# Substitutions in a minibinder against a DNA methyltransferase

The target is a DNA methyltransferase from Cellvibrionaceae, or possibly one domain of it.

Target sequence: MTLPSSLAPFSQRVITLLQSVPYGRVATYGAIAAAAGSPRAARQVVRLLHACSDKYQLPWHRIVNRDGEIVLSDEASRWRQARLLEAEGVSVDARGRVDLPRFGWQPPG

Starting binder sequence: SEEEFLAAFSSILESMSLEELERFYNAFFEALEQSDDDDDGNDLRVLRLEIRMLKIVVEVYEEKEAAAAQ

Structure prediction before any mutation:
Amino acid sequence: MTLPSSLAPFSQRVITLLQSVPYGRVATYGAIAAAAGSPRAARQVVRLLHACSDKYQLPWHRIVNRDGEIVLSDEASRWRQARLLEAEGVSVDARGRVDLPRFGWQPPG
Amino acid sequence: SEEEFLAAFSSILESMSLEELERFYNAFFEALEQSDDDDDGNDLRVLRLEIRMLKIVVEVYEEKEAAAAQ
């Protein structure tokens, strides 16, 4: 399920790409933005992810920053993201970082 | 307050036609993109109000779209 087709096409591409991140893999906000056609628009990906995750059941826990760090709104959310990733077999270190060479997924495009 | 602002924002959006809301969403989303610095993508607290506003826009749009389909 995606945003209505008449809303910004970048937004639709982002939602579709986010829904495509595989179990047990992670993607960066920047890689999603680039694959959606606007490589400098990672903050827009952050905005869409958090505005739409519940509505479209997006795998928000699979999205990290360019350093592999879990996005930090509060300690409880960071902890829950790490637990969800570890349940999928993705190792999260003590500082909340994921090994991107090992677990990173490059979106198509 | 933030709550009063968001309530007024929601009321304004609810008064728009579907076409007006589509134009608003596209302009709002473009303005957010144009105001961004280089990508650092990592601090949701800075973006919280923008995220709440975007959530409202999407919700109101879908309500209007569903009503138009009936």

Nothing here is measured: all structures and effects on binding are a model's predictions.

## Helices 2 and 3 and the target's arginines

How does D38A, in binder helix 2, compare with the starting design?

Prediction: It ranks far higher and becomes the reference, the design on which each new variant is built and judged. Asp38 only grazes target Arg40, and Ala38 has no lasting contact. Binder Tyr25 gains packing against target Ser11, but the contacts do not explain so large an effect.

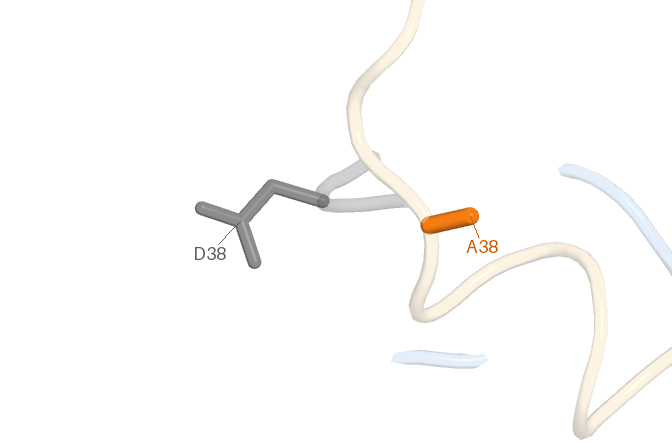
D38A is shown with the old binder laid onto the new pose, the old side chain gray and the new orange; target residues, blue in other close-ups, are too distant to draw. These views use one predicted model apiece and draw its polar contacts as dashes; the discussion ignores those that don't recur across predictions.

What does I51D do in helix 3?

Prediction: It is expected to be a much weaker binder. Ile51 rests against target Arg47, His50 and Ala51. Asp51 forms salt bridges with target Arg43 and Arg47 but leaves His50 and Ala51. The pose shifts, and binder Asp36 loses its bridge to Arg43. The new charge pairs apparently cannot replace the isoleucine's fit.

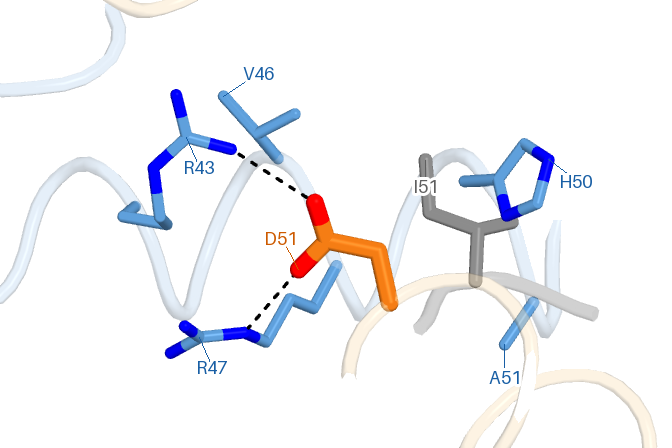
I51D is shown with target Arg43, Arg47, His50 and Ala51.

How does E22T/S35E, in helix 2, fare?

Prediction: It comes out far behind. Thr22 touches target Leu7 as Glu22 does, while Glu35 brushes target Arg40 where Ser35 has no regular partner. The binder moves, and its Phe29 loses packing against target Phe10 and Leu48. Neither substitution can be blamed alone.

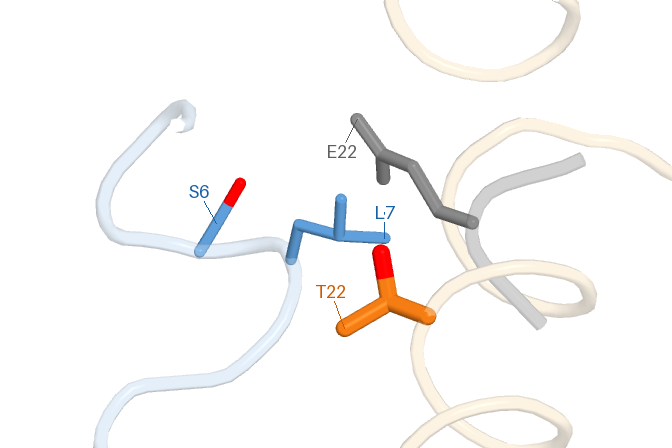
E22T is shown with target Ser6 and Leu7.

What follows from R48Y in helix 3?

Prediction: The variant ranks much lower. Binder Arg48 hydrogen-bonds to the backbone of target Ser73, whereas Tyr48 only skims Leu72 and Ser73. A stiff ring may reach this loop less well than arginine's flexible chain and hydrogen-bonding tip.

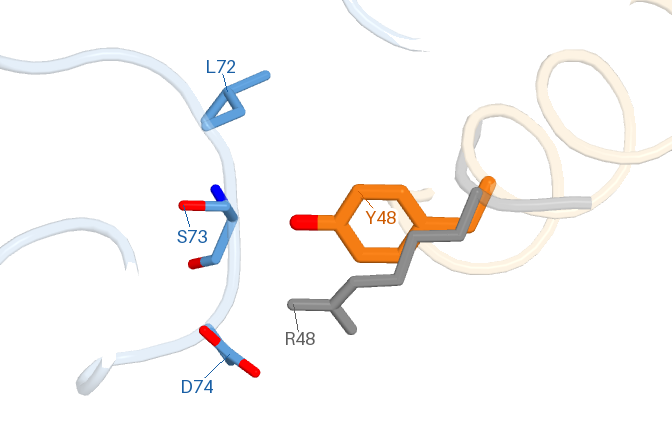
R48Y is shown with target Leu72, Ser73 and Asp74.

Where does D36Y/V58L, which alters both helices, stand?

Prediction: It falls behind the reference. Tyr36 still lies against target Arg43 but, being neutral, loses Asp36's salt bridges to Arg43 and Arg47. Val58 packs against target Leu3 and Lys55, while Leu58 only grazes Leu3, Leu7 and Cys52. Either change could be responsible.

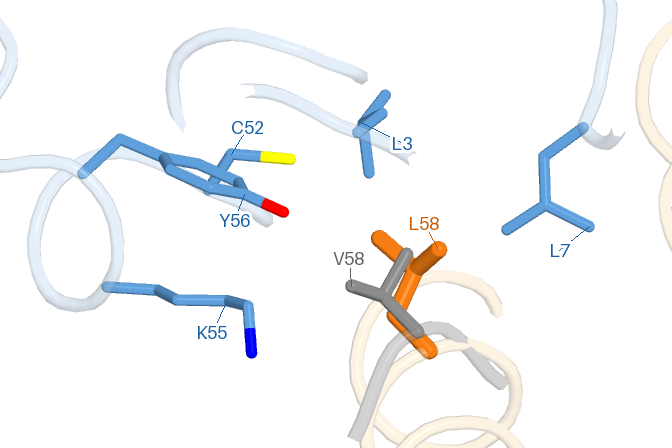
V58L is shown with target Leu3, Leu7, Cys52 and Lys55.

## Around the target's N-terminal segment

What is the effect of F29E in helix 2?

Prediction: It is predicted to weaken binding. Phe29 sits among target Phe10, Gln44 and Leu48. Glu29 instead touches target Ala8 and hydrogen-bonds to Ser11 and Gln44, while binder Tyr25 loses its hold on Ser11. A carboxylate probably suits this largely nonpolar patch less than a phenyl ring does.

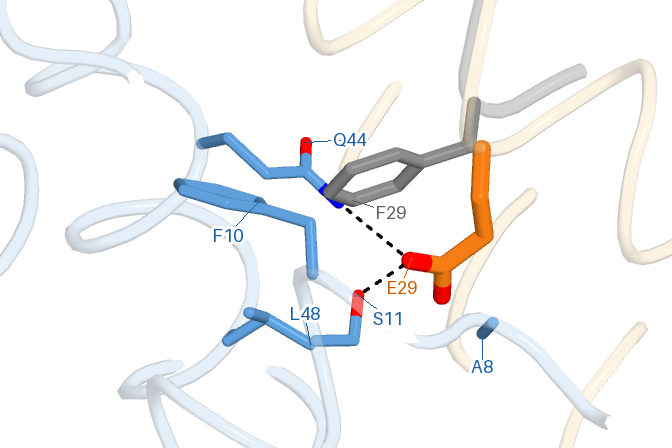
F29E is shown with target Ala8, Phe10, Ser11, Gln44 and Leu48.

And Y25G, one helical turn away?

Prediction: This variant ranks lower. Tyr25 covers target Leu7, Ala8 and Ser11 and hydrogen-bonds to that serine. Glycine, with no side chain, scarcely reaches target Ser6. Binder Phe29 also loses target Phe10 and Gln44, suggesting that the tyrosine helps seat its neighbor.

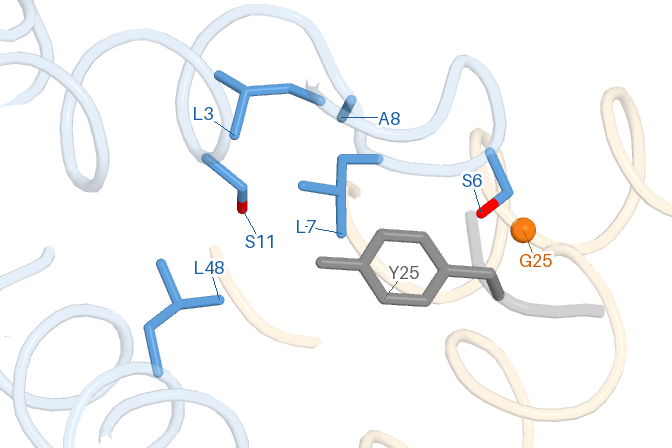
Y25G is shown with target Ser6, Leu7, Ala8 and Ser11.

How does E62M, late in helix 3, compare?

Prediction: It comes out behind. Glu62 forms a salt bridge with target Lys55 and a hydrogen bond with Tyr56. Met62 offers only packing, against target Met1, Lys55 and Tyr56, though binder Lys55 gains a bridge to target Asp54. These mixed changes do not settle why it loses.

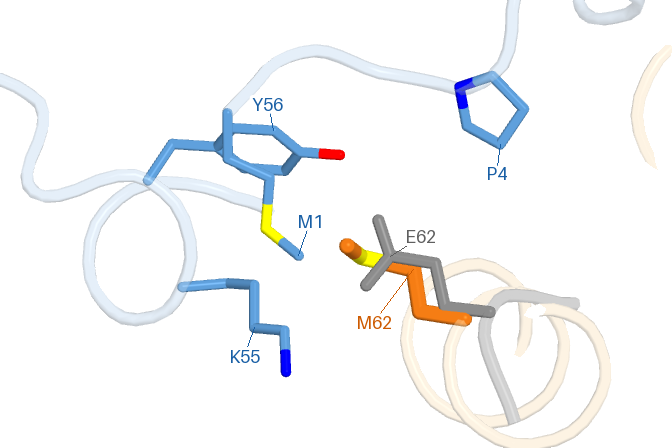
E62M is shown with target Met1, Pro4, Lys55 and Tyr56.

What happens with Y25H/F29L?

Prediction: A much weaker binder is expected. His25 keeps target Leu7 but gives up Ala8 and Ser11. Leu29 retains the backbone hydrogen bond with target Gln44 but none of the phenylalanine's packing. Smaller side chains may underfill this surface, although their effects cannot be separated.

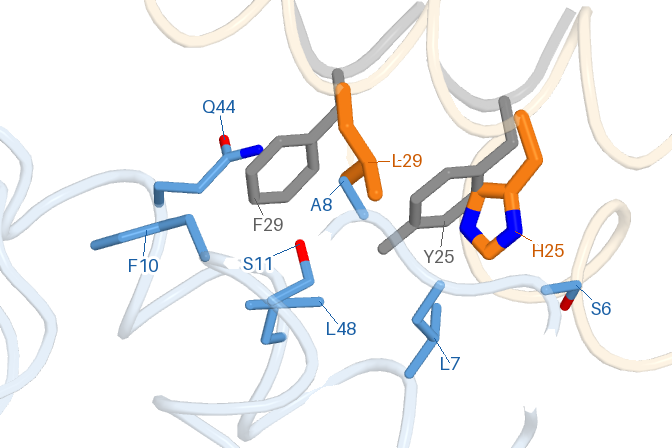
Y25H/F29L is shown with target Leu7, Ala8, Phe10, Ser11, Gln44 and Leu48.

What does adding a hydroxyl through F29Y do?

Prediction: The design ranks far lower. Tyr29 preserves the contacts with target Phe10 and Gln44 but loses Leu48. The hydroxyl may be hard to accommodate, though this modest change in contacts hardly accounts for the size of the drop.

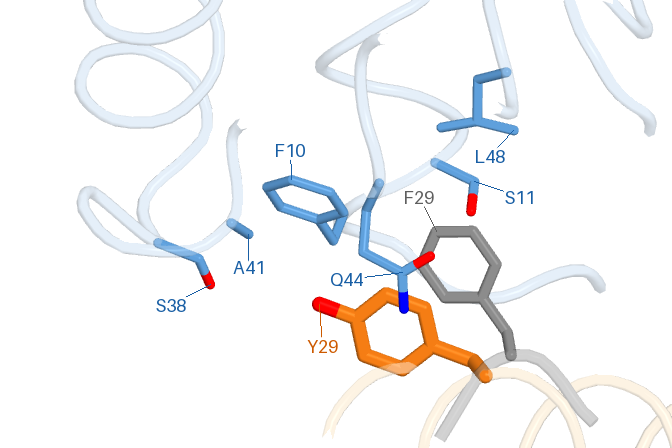
F29Y is shown with target Phe10, Gln44 and Leu48.

## Along the target surface from Arg43 to Tyr56

How does L32M/R48K fare?

Prediction: It comes out behind the reference. Met32 keeps Leu32's packing against target Arg47, adds a backbone hydrogen bond to it and reaches Gln44. Binder Lys48, however, lacks the arginine's bond to target Ser73, and binder Tyr25 loses target Ser11. The lost loop contact echoes R48Y, but neither substitution is isolated.

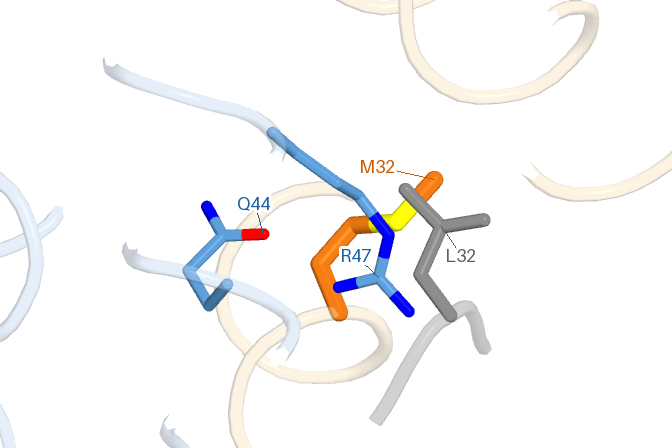
L32M is shown with target Gln44 and Arg47.

What about L54F/V58E in helix 3?

Prediction: The pair ranks far lower. In the reference, Leu54 lies against target Arg47, Leu48 and Ala51, and Val58 against target Leu3 and Lys55. The variant cannot be placed reliably, so its contacts are unknown; added bulk and misplaced charge are only possible explanations.

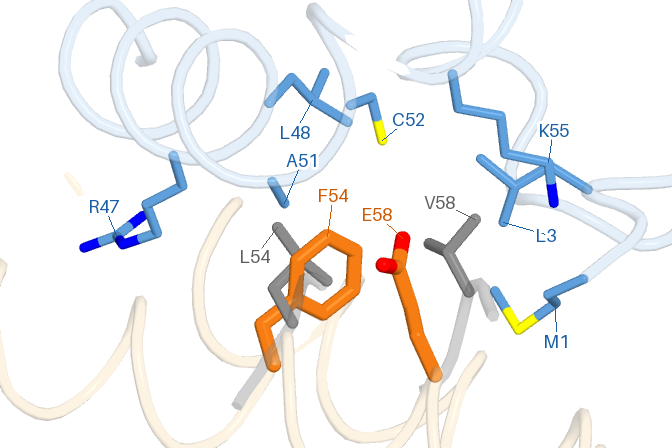
L54F/V58E is shown with target Leu3, Arg47, Leu48, Ala51 and Lys55.

Where does E62L stand?

Prediction: It is predicted to strengthen binding and joins D38A in the reference. Leu62 trades the glutamate's polar bonds for packing against target Pro4, Lys55 and Tyr56, and binder Lys55 gains a salt bridge to target Asp54. E62M gains that bridge too yet ranks lower, so leucine's branched shape and contact with Pro4 may be what matters.

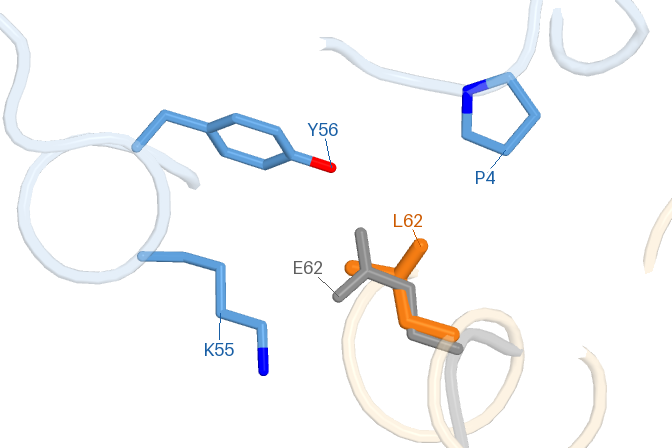
E62L is shown with target Pro4, Lys55 and Tyr56.

What is the effect of I51F?

Prediction: It is predicted to weaken binding greatly. Phe51 holds on to target His50 but loses the isoleucine's contacts with Arg47 and Ala51, and binder Leu47 comes away from target Arg43 and Arg47. Taken with I51D, this suggests that the site selects for shape as well as nonpolar character.

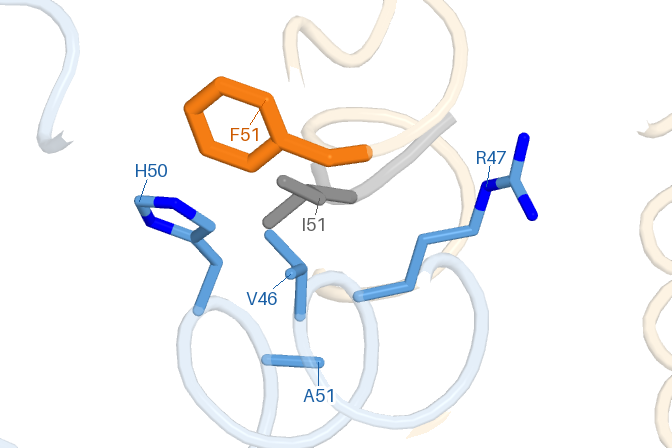
I51F is shown with target Val46, Arg47, His50 and Ala51.

## The edges of the interface

How does D39G/L44E, in the binder's loop and helix 3, compare?

Prediction: It comes out ahead, and both substitutions enter the reference. Neither Asp39 nor Gly39 holds a target contact, while Glu44 packs against target Leu72 where Leu44 has no stable partner. Glycine may ease the turn, or the new contact may help; the credit cannot be assigned.

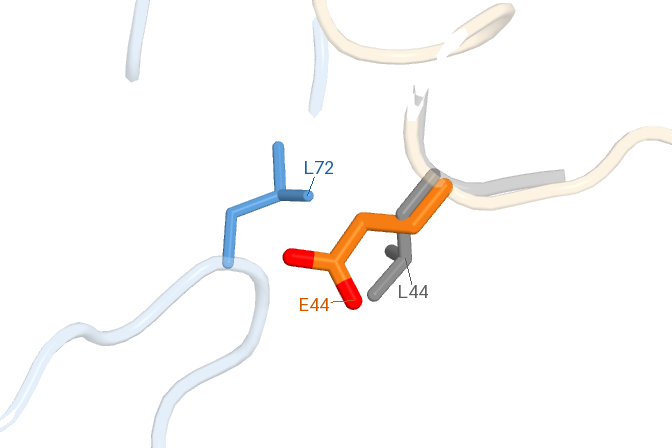
L44E is shown with target Leu72.

What does E65D do near the binder's C-terminus?

Prediction: It ranks about level, and the reference stays. Glu65 only brushes target Pro4, and the shorter Asp65 has no persistent contact, so little seems to depend on this side chain.

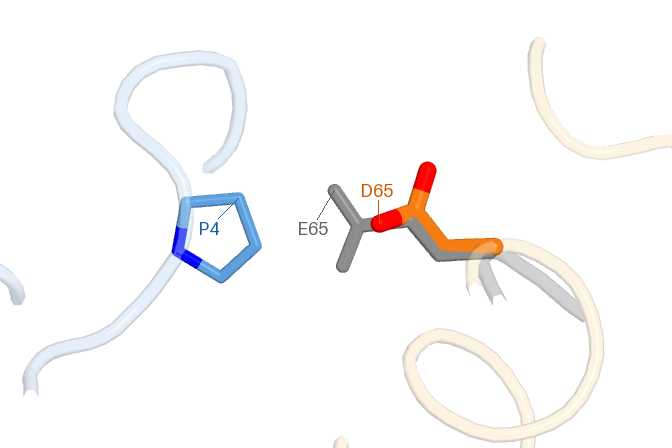
E65D is shown with target Pro4.

## Facing target Arg47 and Ala51

What follows from D36H?

Prediction: The variant is expected to bind much more weakly. Asp36 pairs with target Arg43 and Arg47, whereas His36 has no lasting target contact. As with the tyrosine in D36Y/V58L, the negative charge is gone, and this single substitution suggests that those salt bridges matter.

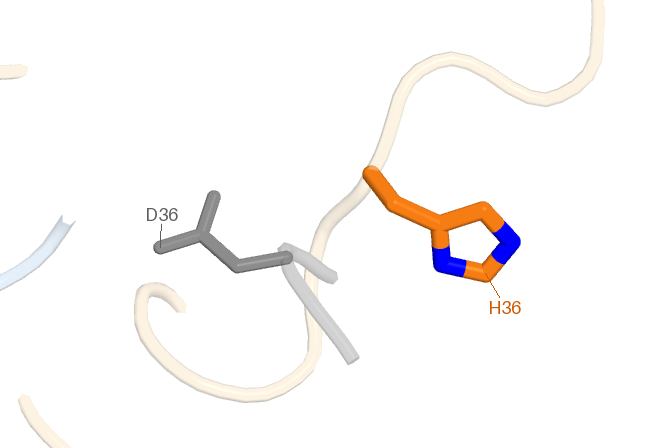
D36H is shown with the old binder laid onto the new pose and no target residue near enough to draw.

How does F29W/E50K fare?

Prediction: It comes out far behind. Tryptophan enlarges the ring that sits against target Phe10, Gln44 and Leu48, and lysine reverses the charge that pairs binder Glu50 with target Arg47. Either could be costly, but the modelled pose is too uncertain to say.

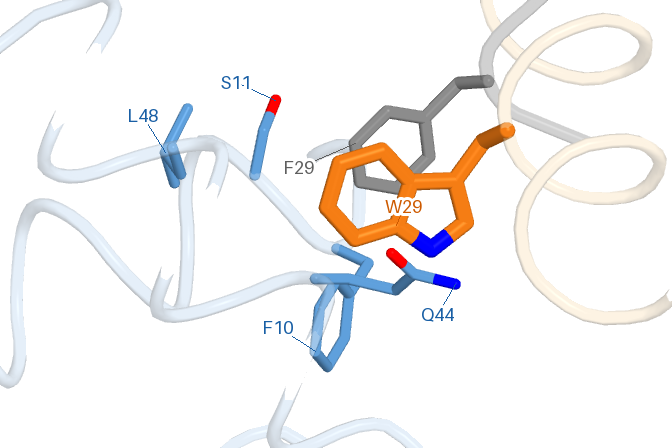
F29W is shown with target Phe10, Ser11, Gln44 and Leu48.

What happens with K55F in helix 3?

Prediction: It ranks much lower. Binder Phe55 touches target Ala51 just as the lysine does, but binder Val58 loses target Leu3, and binder Leu62 loses target Lys55. The ring may therefore unsettle packing farther along the helix.

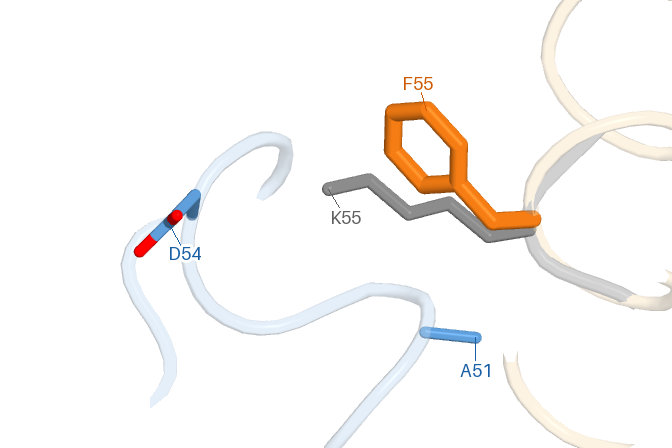
K55F is shown with target Ala51 and Asp54.

## The whole interface

The best design carries D38A/D39G/L44E/E62L. It ranks far above the start, and its interface is predicted with confidence.

Final binder sequence: SEEEFLAAFSSILESMSLEELERFYNAFFEALEQSDDAGDGNDERVLRLEIRMLKIVVEVYLEKEAAAAQ

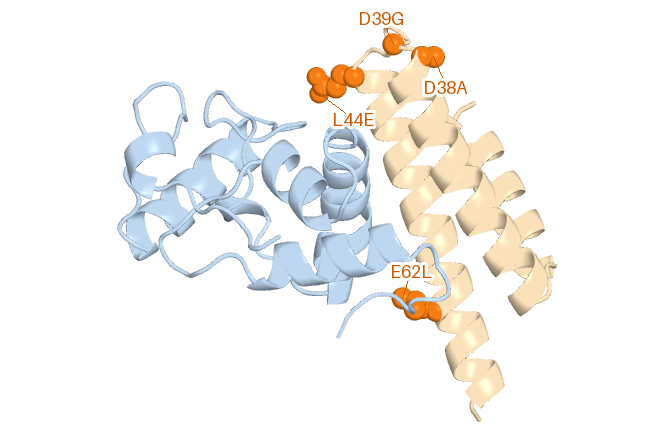
The final complex shows the target in pale blue and the binder in pale orange, with side chains that differ from the start as orange spheres.

On binder helix 2, the predictions favor Tyr25 against target Leu7, Ala8 and Ser11, an unmodified Phe29 ring among Phe10, Gln44 and Leu48, and acidic Asp36 facing Arg43 and Arg47. On helix 3, they favor aliphatic Ile51 against target Arg47, His50 and Ala51, Arg48 reaching the backbone of the target's Leu72 loop, and leucine at binder position 62 beside target Pro4. Binder Glu50, Leu54 and Val58 also seem worth keeping, though they are tested only in double variants. At the binder's periphery, Ala38 and the Gly39/Glu44 pair are preferred.

The predictions argue against shrinking Tyr25, replacing Phe29, removing Asp36's charge, putting an acid at binder position 51, or introducing aromatic rings at binder positions 48, 51 and 55.